# Mutating a minibinder against a YchJ family metal-binding protein

The target is a YchJ family metal-binding protein.

Target sequence: MIDEQECDCGSGKSFTECCGPILAGKKVAESAEALMRSRYCAFKRKNESYLLASWANETRPESIEFTPDLEWVKLQINGRKMGRKKDSEGWVTFVAHYRMGQSGLTGYLHEKSYFRKEADGLWRYVDGEVKSS

Starting minibinder: DDKIEKFIRKELKKFKEKKNPTPRESHLFIMRVLDIVDAYLAKEIKKHDHHHHHHHHEDEEYIFRKLQKYKKILQKELKEYMKNR

Backbone model:
């Protein structure tokens, strides 16, 4: 059962026209922003294999502890520095909003994420800097 | 409340054992602790509901206020720890 509504990443495209093919391995993310959007969808879907595969080796965790109660509800891209197809590195600044599943308490992660195009030509997440709340 | 406070103290102790924690790690730590407490409180309320009467608005409001309290405590503790380390 596929949700044909807007992609959760907030691009305005349907999931099948945005992050879906990237998560399925049918298309590669061609920019840091595309990778960032796909990783947001992967977090929301608790797709560990995609998240680990798209993580740079030197910073990759052994596993991902997903939060069973917390829900990611909205992604906003606030800025970009480099990260285009021709670039070898890039930064994406975003706010990812979440809500606690029982209480409804909201919060957000405001992060400037660093991405690098690795030797195999694929963009990978390296690390991020949390900006003040 | 005693059990939650013991949990928070234990988790704070573990976090403070990290070498040079970053603001990002501090933020993610708070997020994870609150997520666990949120789920725990919902479970405990269901255990003590003798009428099986679920007023989601009332339960949500109670848990919300508790989480706000613990969020402030965690933020204050980690802000002071990160400043003084």
């Amino acid at each position: 059962m596929i949700d044909e509504q807007e992609c959760d990443c907030g691009s305005g495209k349907s999931f099948t026209e945005c992050c879906g093919p990237i998560l399925a391995g049918k298309k590669v993310a061609e920019s840091a922003e595309a990778l960032m959007r796909s990783r947001y969808c992967a977090f929301k879907r608790k797709n560990e294999s995609y998240l680990l595969a798209s993580w740079a080796n030197e910073t990759r965790p052994e596993s991902i502890e997903f939060t069973p109660d917390l829900e990611w509800v909205k992604l906003q891209i606030n800025g970009r520095k480099m990260g285009r197809k021709k670039d070898s590195e890039g930064w994406v600044t975003f706010v990812a909003h979440y809500r606690m599943g029982q209480s409804g308490l909201t919060g957000y992660l405001h992060e400037k994420s660093y991405f690098r195009k690795e030797a195999d030509g694929l963009w990978r997440y390296v690390d991020g800097e949390v900006k003040s709340s | 409340d005693d059990k939650i406070e013991k949990f928070i103290r234990k988790e704070l102790k573990k976090f403070k054992e990290k070498k040079n924690p970053t603001p990002r790690e501090s933020h993610l730590f708070i997020m994870r602790v609150l997520d666990i407490v949120d789920a725990y409180l919902a479970k405990e309320i269901k255990k003590h509901d003798h009428h099986h009467h679920h007023h989601h608005h009332e339960d949500e409001e109670y848990i919300f206020r508790k989480l706000q309290k613990y969020k402030k405590i965690l933020q204050k503790e980690l802000k002071e720890y990160m400043k003084n380390r």

Every structure and effect on binding described here is a computed estimate, not a measurement.

## Step 1: P23S

Here's the deal with P23S: it is predicted to bind better than the starting design. In binder helix 2, P23 has no steady target contact, and serine only grazes target V130. Nearby, binder H27 gains packing and a hydrogen bond with target S133, while binder R24 stops packing against target E111. Removing the rigid proline may let the helix settle differently. This variant becomes the reference, the design on which the next mutation is made and judged.

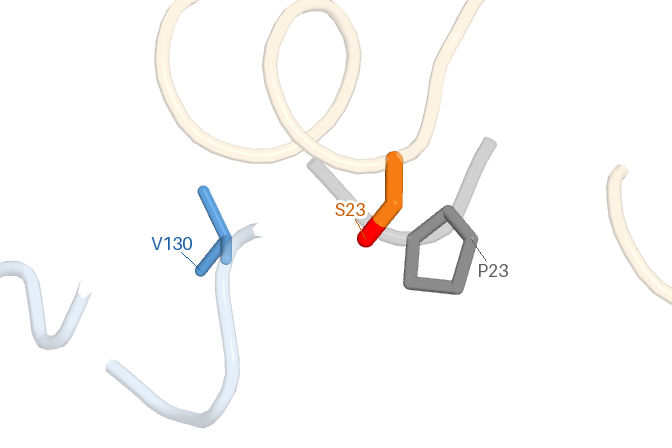
P23S beside target V130, with the old side chain gray, the new one orange and target residues blue. These views use one predicted model apiece and draw its polar contacts as dashes; the description keeps to bonds found in a majority of the models.

## Step 2: D35N

By the model's reckoning, D35N is a weaker binder than the reference. D35, in helix 2, lies against target T67 through L70 and hydrogen-bonds to the backbone of D69 and L70. Asparagine removes a like-charge pairing with target D69 but loses both bonds, which seem to matter more. D35 stays.

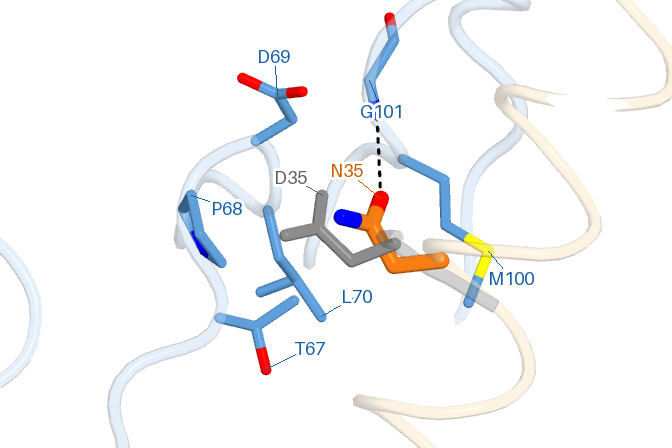
D35N with target T67 through L70, M100 and G101.

## Step 3: H27Q

For H27Q, the modelled interface binds better. Glutamine keeps this helix 2 position's packing against target V130 and S133 and its hydrogen bond to S133, and also reaches target L109. Binder S23 now bonds to the backbone of target V130. The flexible amide probably fits this strand surface better than a ring, and it joins the reference.

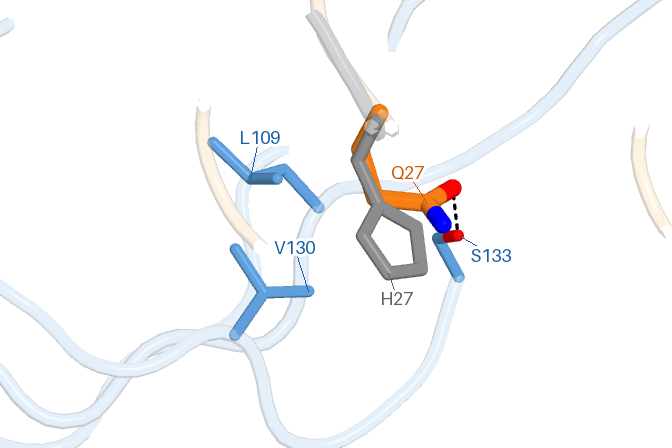
H27Q with target L109, V130 and S133.

## Step 4: Q75E

Versus the reference, Q75E is predicted to bind far worse. Either side chain only brushes target S133 from helix 3. Elsewhere, binder L67 leaves target M100 and binder D38 gains packing against target S103. These small changes do not explain so large a drop. Q75 stays.

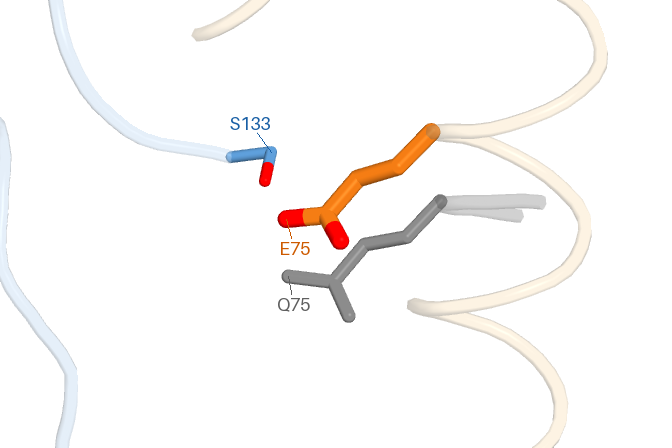
Q75E beside target S133.

## Step 5: R32N/D38I/Q68W

With R32N/D38I/Q68W, the binder's predicted hold loosens. In helix 2, N32 trades a salt bridge with target E65 for contact with T67, and I38 cannot make the aspartate's hydrogen bonds to the target loop at Q102 and S103. In helix 3, W68 loses target L105. The binder shifts, taking its M31 off target L70 and W72. No single mutation can be blamed, and none is kept.

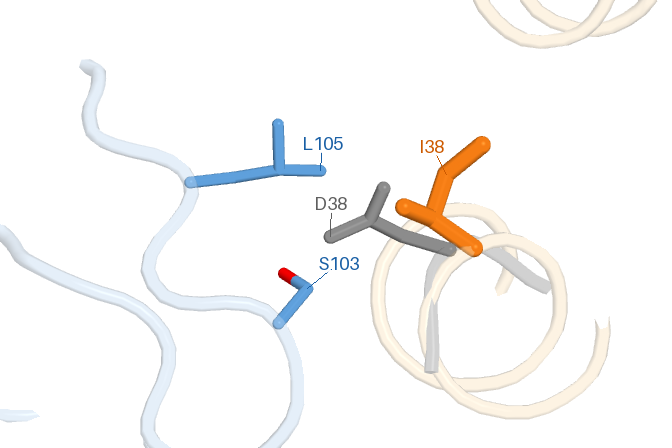
D38I with target S103 and L105, the old binder laid onto the new pose.

## Step 6: Q68R

The news on Q68R is that its computed binding is far worse. Glutamine rests against target L105, whereas arginine only skims it, and neighboring binder L67 loses target M100. Binder D38 and F64 gain contact with target S103. The long, charged side chain may unsettle helix 3 in this particular design. The reference stands.

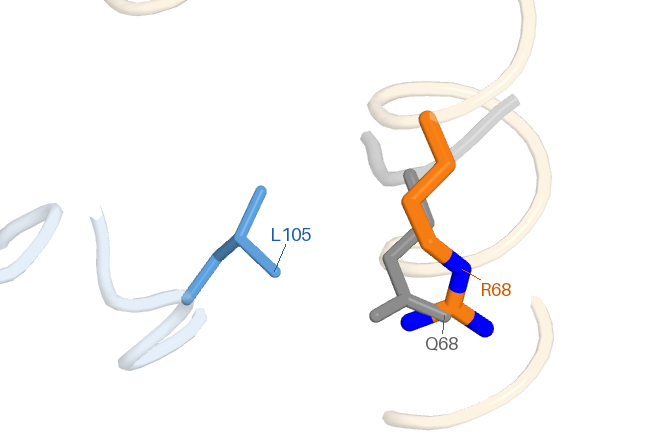
Q68R beside target L105.

## Step 7: R32M/F64I/L67D

The model rates R32M/F64I/L67D a far weaker binder than the reference. M32 meets target T67 but forfeits the salt bridge to E65. In helix 3, I64 loses target L105, and D67 puts a charge where leucine packed against target M100 and L105. The pose shifts. Lost hydrophobic packing is a plausible cause, though the mutations are not tested separately. All are dropped.

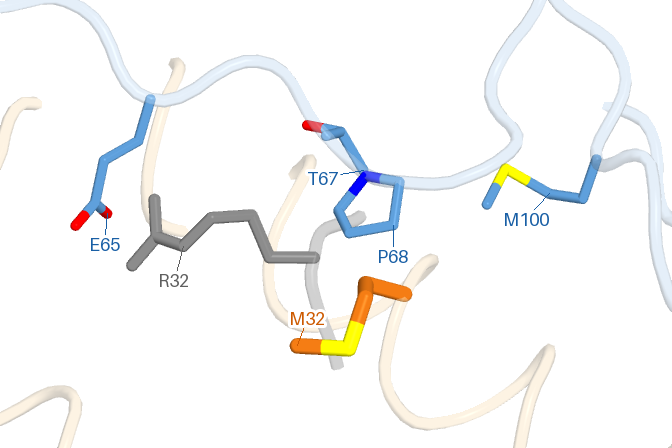
R32M with target E65, T67, P68 and M100.

## Step 8: K71H

For K71H, the interface is predicted to bind far worse. From helix 3, lysine lightly contacts target Y98 and L105 through G107, while the shorter histidine finds no steady partner. Binder L67 again loses target M100, although binder Q75 gains a hydrogen bond to target S133. The contacts hardly account for the size of the loss. The reference is unchanged.

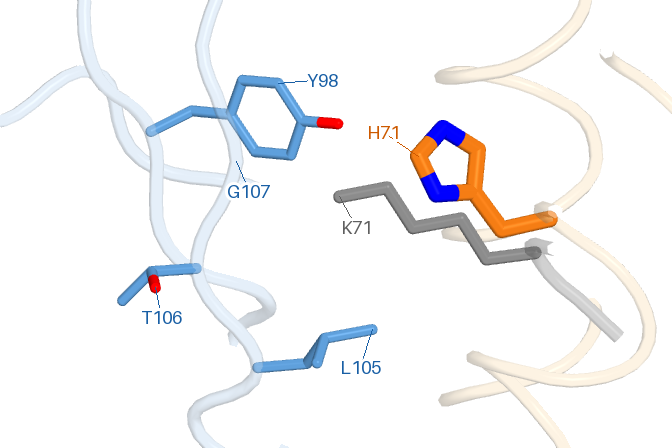
K71H with target Y98, L105, T106 and G107.

## Step 9: D38E

Against the reference, D38E is expected to bind far worse. Glutamate preserves the hydrogen bonds to target Q102 and S103. However, binder positions 34 and 38 both lose target M100, and binder D35 loses its bonds to the target backbone. One extra methylene apparently keeps the local bonds at the expense of neighboring contacts. D38 stays.

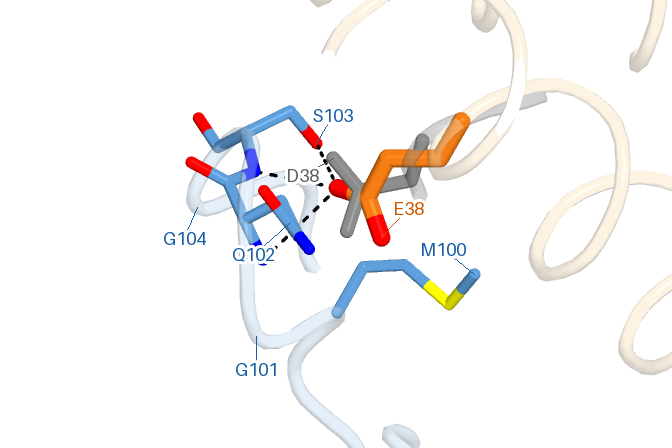
D38E with target M100 through G104.

## Step 10: S23L/D38F/Q68N

With S23L/D38F/Q68N, the modelled grip loosens sharply. L23 still meets target V130, and F38 meets target Q102 and S103, but the hydrogen bonds at both sites vanish. N68 loses target L105, and the binder shifts. Nonpolar bulk seems a poor substitute for those bonds, though each mutation's share is unknown. The set is discarded.

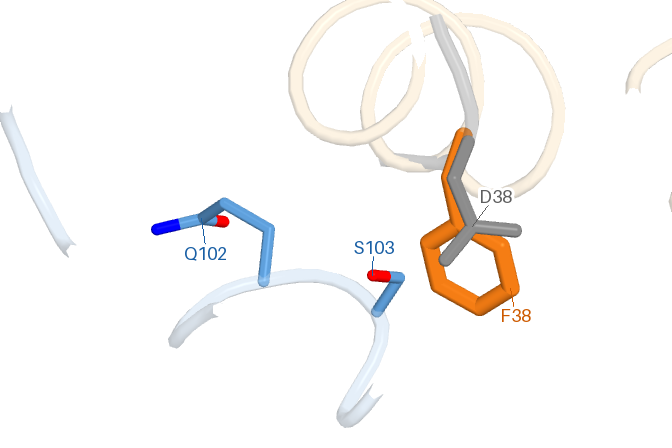
D38F with target Q102 and S103, the old binder laid onto the new pose.

## Step 11: D38H

Here's how D38H fares: it is predicted to bind far worse. Histidine leans on target S103 without hydrogen-bonding to the loop. The pose moves, and binder M31 leaves target L70 and W72. Together with D38E, this suggests that both the carboxylate and its short reach matter. D38 is retained.

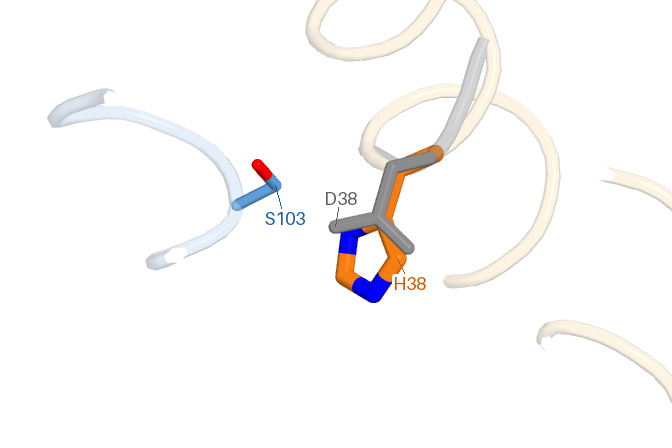
D38H beside target S103, the old binder laid onto the new pose.

## Step 12: M31L/Q68R/K71H

By the model's estimate, M31L/Q68R/K71H is a stronger binder than the reference. In helix 2, leucine covers target L70, W72 and Y98 as methionine did. R68 grazes target L105, and H71 grazes target Y98 and S133. Binder L28, D35 and D38 gain packing against target F43, P68 and S103, respectively.

Q68R and K71H each hurt alone, so context matters. Leucine may seat the helix in a way that accommodates them, but M31L is not tested by itself. Binder L67 loses target M100 here too, so that loss need not be harmful. All three mutations enter the reference.

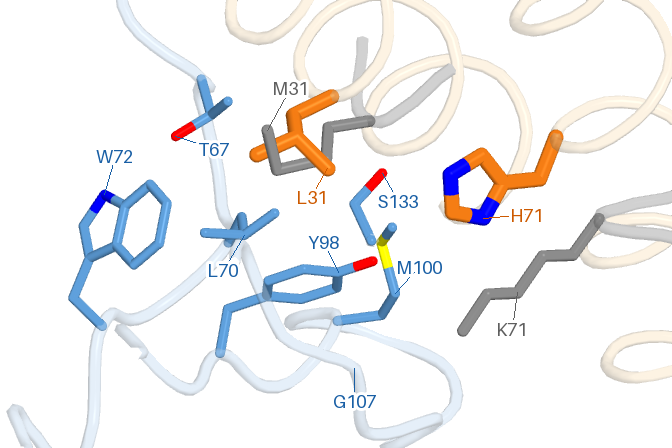
M31L and K71H with target residues including L70, W72, Y98 and S133.

## Step 13: D35N/D38S/Q75I

For D35N/D38S/Q75I, the computed interface is far weaker. N35 keeps only target T67, S38 scarcely reaches target M100 and S103, and I75 has no steady contact. Helix 2 thus loses its hydrogen bonds around both target D69 and Q102, a likely contributor to the drop. None of these is carried forward.

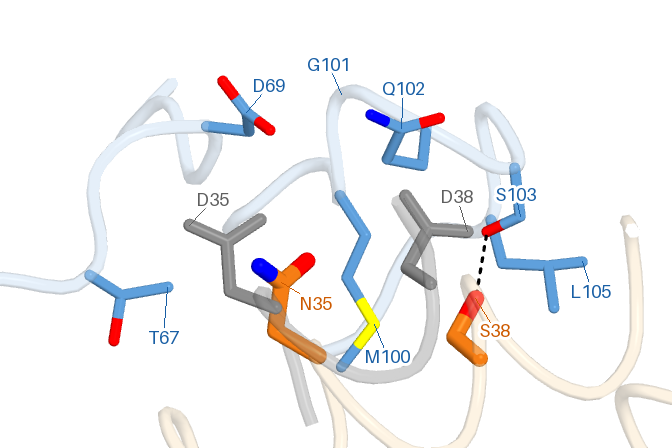
D35N and D38S with target residues including T67, D69, M100 and S103.

## Step 14: D35M

Compared with the reference, D35M binds worse in the prediction. Methionine reaches target M100 but gives up the backbone bonds to D69 and L70. Binder L28, L31 and D38 also lose target F43, W72 and M100, respectively. As with asparagine, removing the charge does not seem to repay the lost bonds. D35 stays.

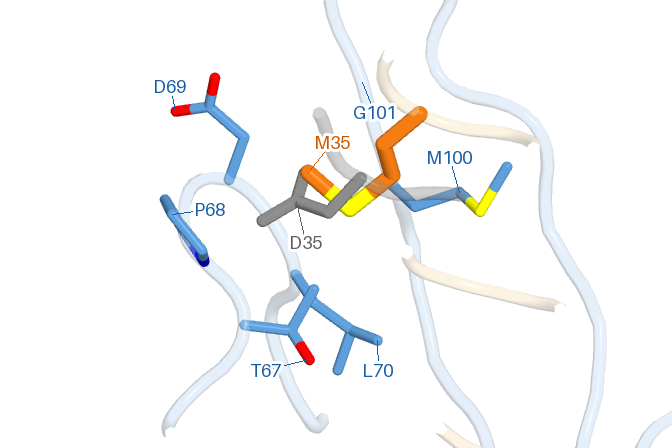
D35M with target T67 through L70, M100 and G101.

## Step 15: Q75E

With Q75E on the current reference, the predicted hold loosens, though less than in step 4. A faint contact moves from target S133 to S132, which does not explain the result. The added negative charge may be unwelcome here, and Q75 remains.

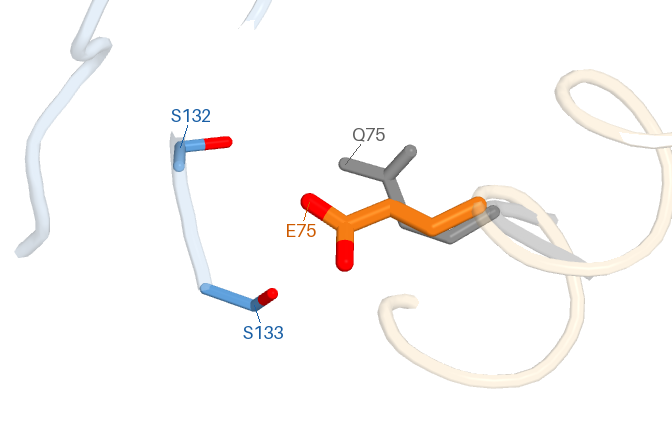
Q75E with target S132 and S133.

## Step 16: L28F/E60K/F64Q

So here's the deal with L28F/E60K/F64Q: it is modelled to bind better. In helix 2, F28 exchanges target F43 for W72 and L109, a hydrophobic surface suited to an aromatic ring. In helix 3, K60 packs against target S103, which glutamate only brushed. Q64 keeps target S103 and L105 and adds a hydrogen bond to the S103 backbone. Binder D35 and D38 lose a little packing. The gain cannot be assigned to one mutation, and all three are kept.

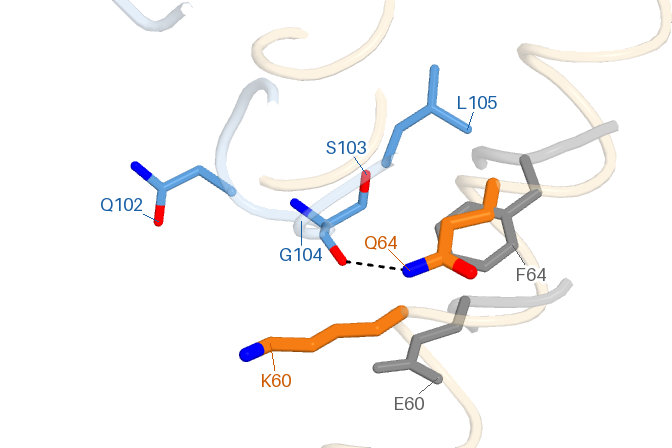
F64Q and E60K with target Q102 through L105.

## The final design: P23S/H27Q/L28F/M31L/E60K/F64Q/Q68R/K71H

The step 16 variant is the best overall. It is predicted to bind far better than the start, and its interface is modelled with confidence.

Final sequence: DDKIEKFIRKELKKFKEKKNPTSRESQFFILRVLDIVDAYLAKEIKKHDHHHHHHHHEDKEYIQRKLRKYHKILQKELKEYMKNR

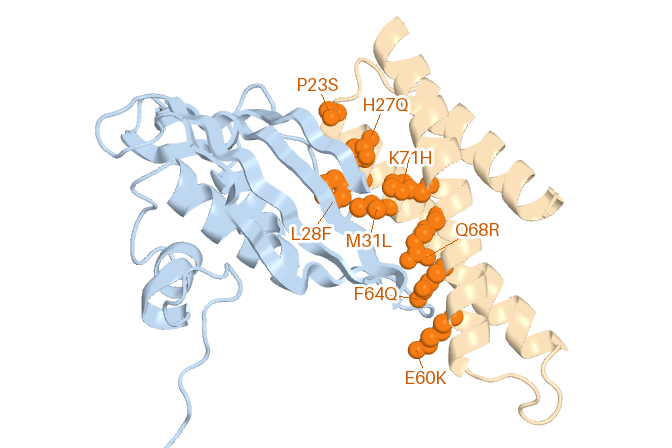
The final complex, with the target pale blue, the binder pale orange and side chains that differ from the start as orange spheres.

## What this target wants from a binder

The predictions favor a hydrophobic center flanked by hydrogen bonds to the target backbone. Binder F28, L31, L34 and L67 supply nonpolar side chains for target L70, W72, Y98, M100, L105 and L109.

On one flank, aspartate is favored at binder positions 35 and 38, bonding to the target loops at D69 and at Q102 and S103, with support from binder K60 and Q64. On the other, polar binder residues S23, Q27, H71 and Q75 bond to the target strand at V130 and S132, while binder R24 forms a salt bridge with target E111.

The predictions argue against replacing either aspartate, even conservatively, and against glutamate at binder position 75. A charge at position 67 also looks risky, although it is tried only in combination. Binder R68 and H71 are favored only as a set with L31, so avoid introducing either alone.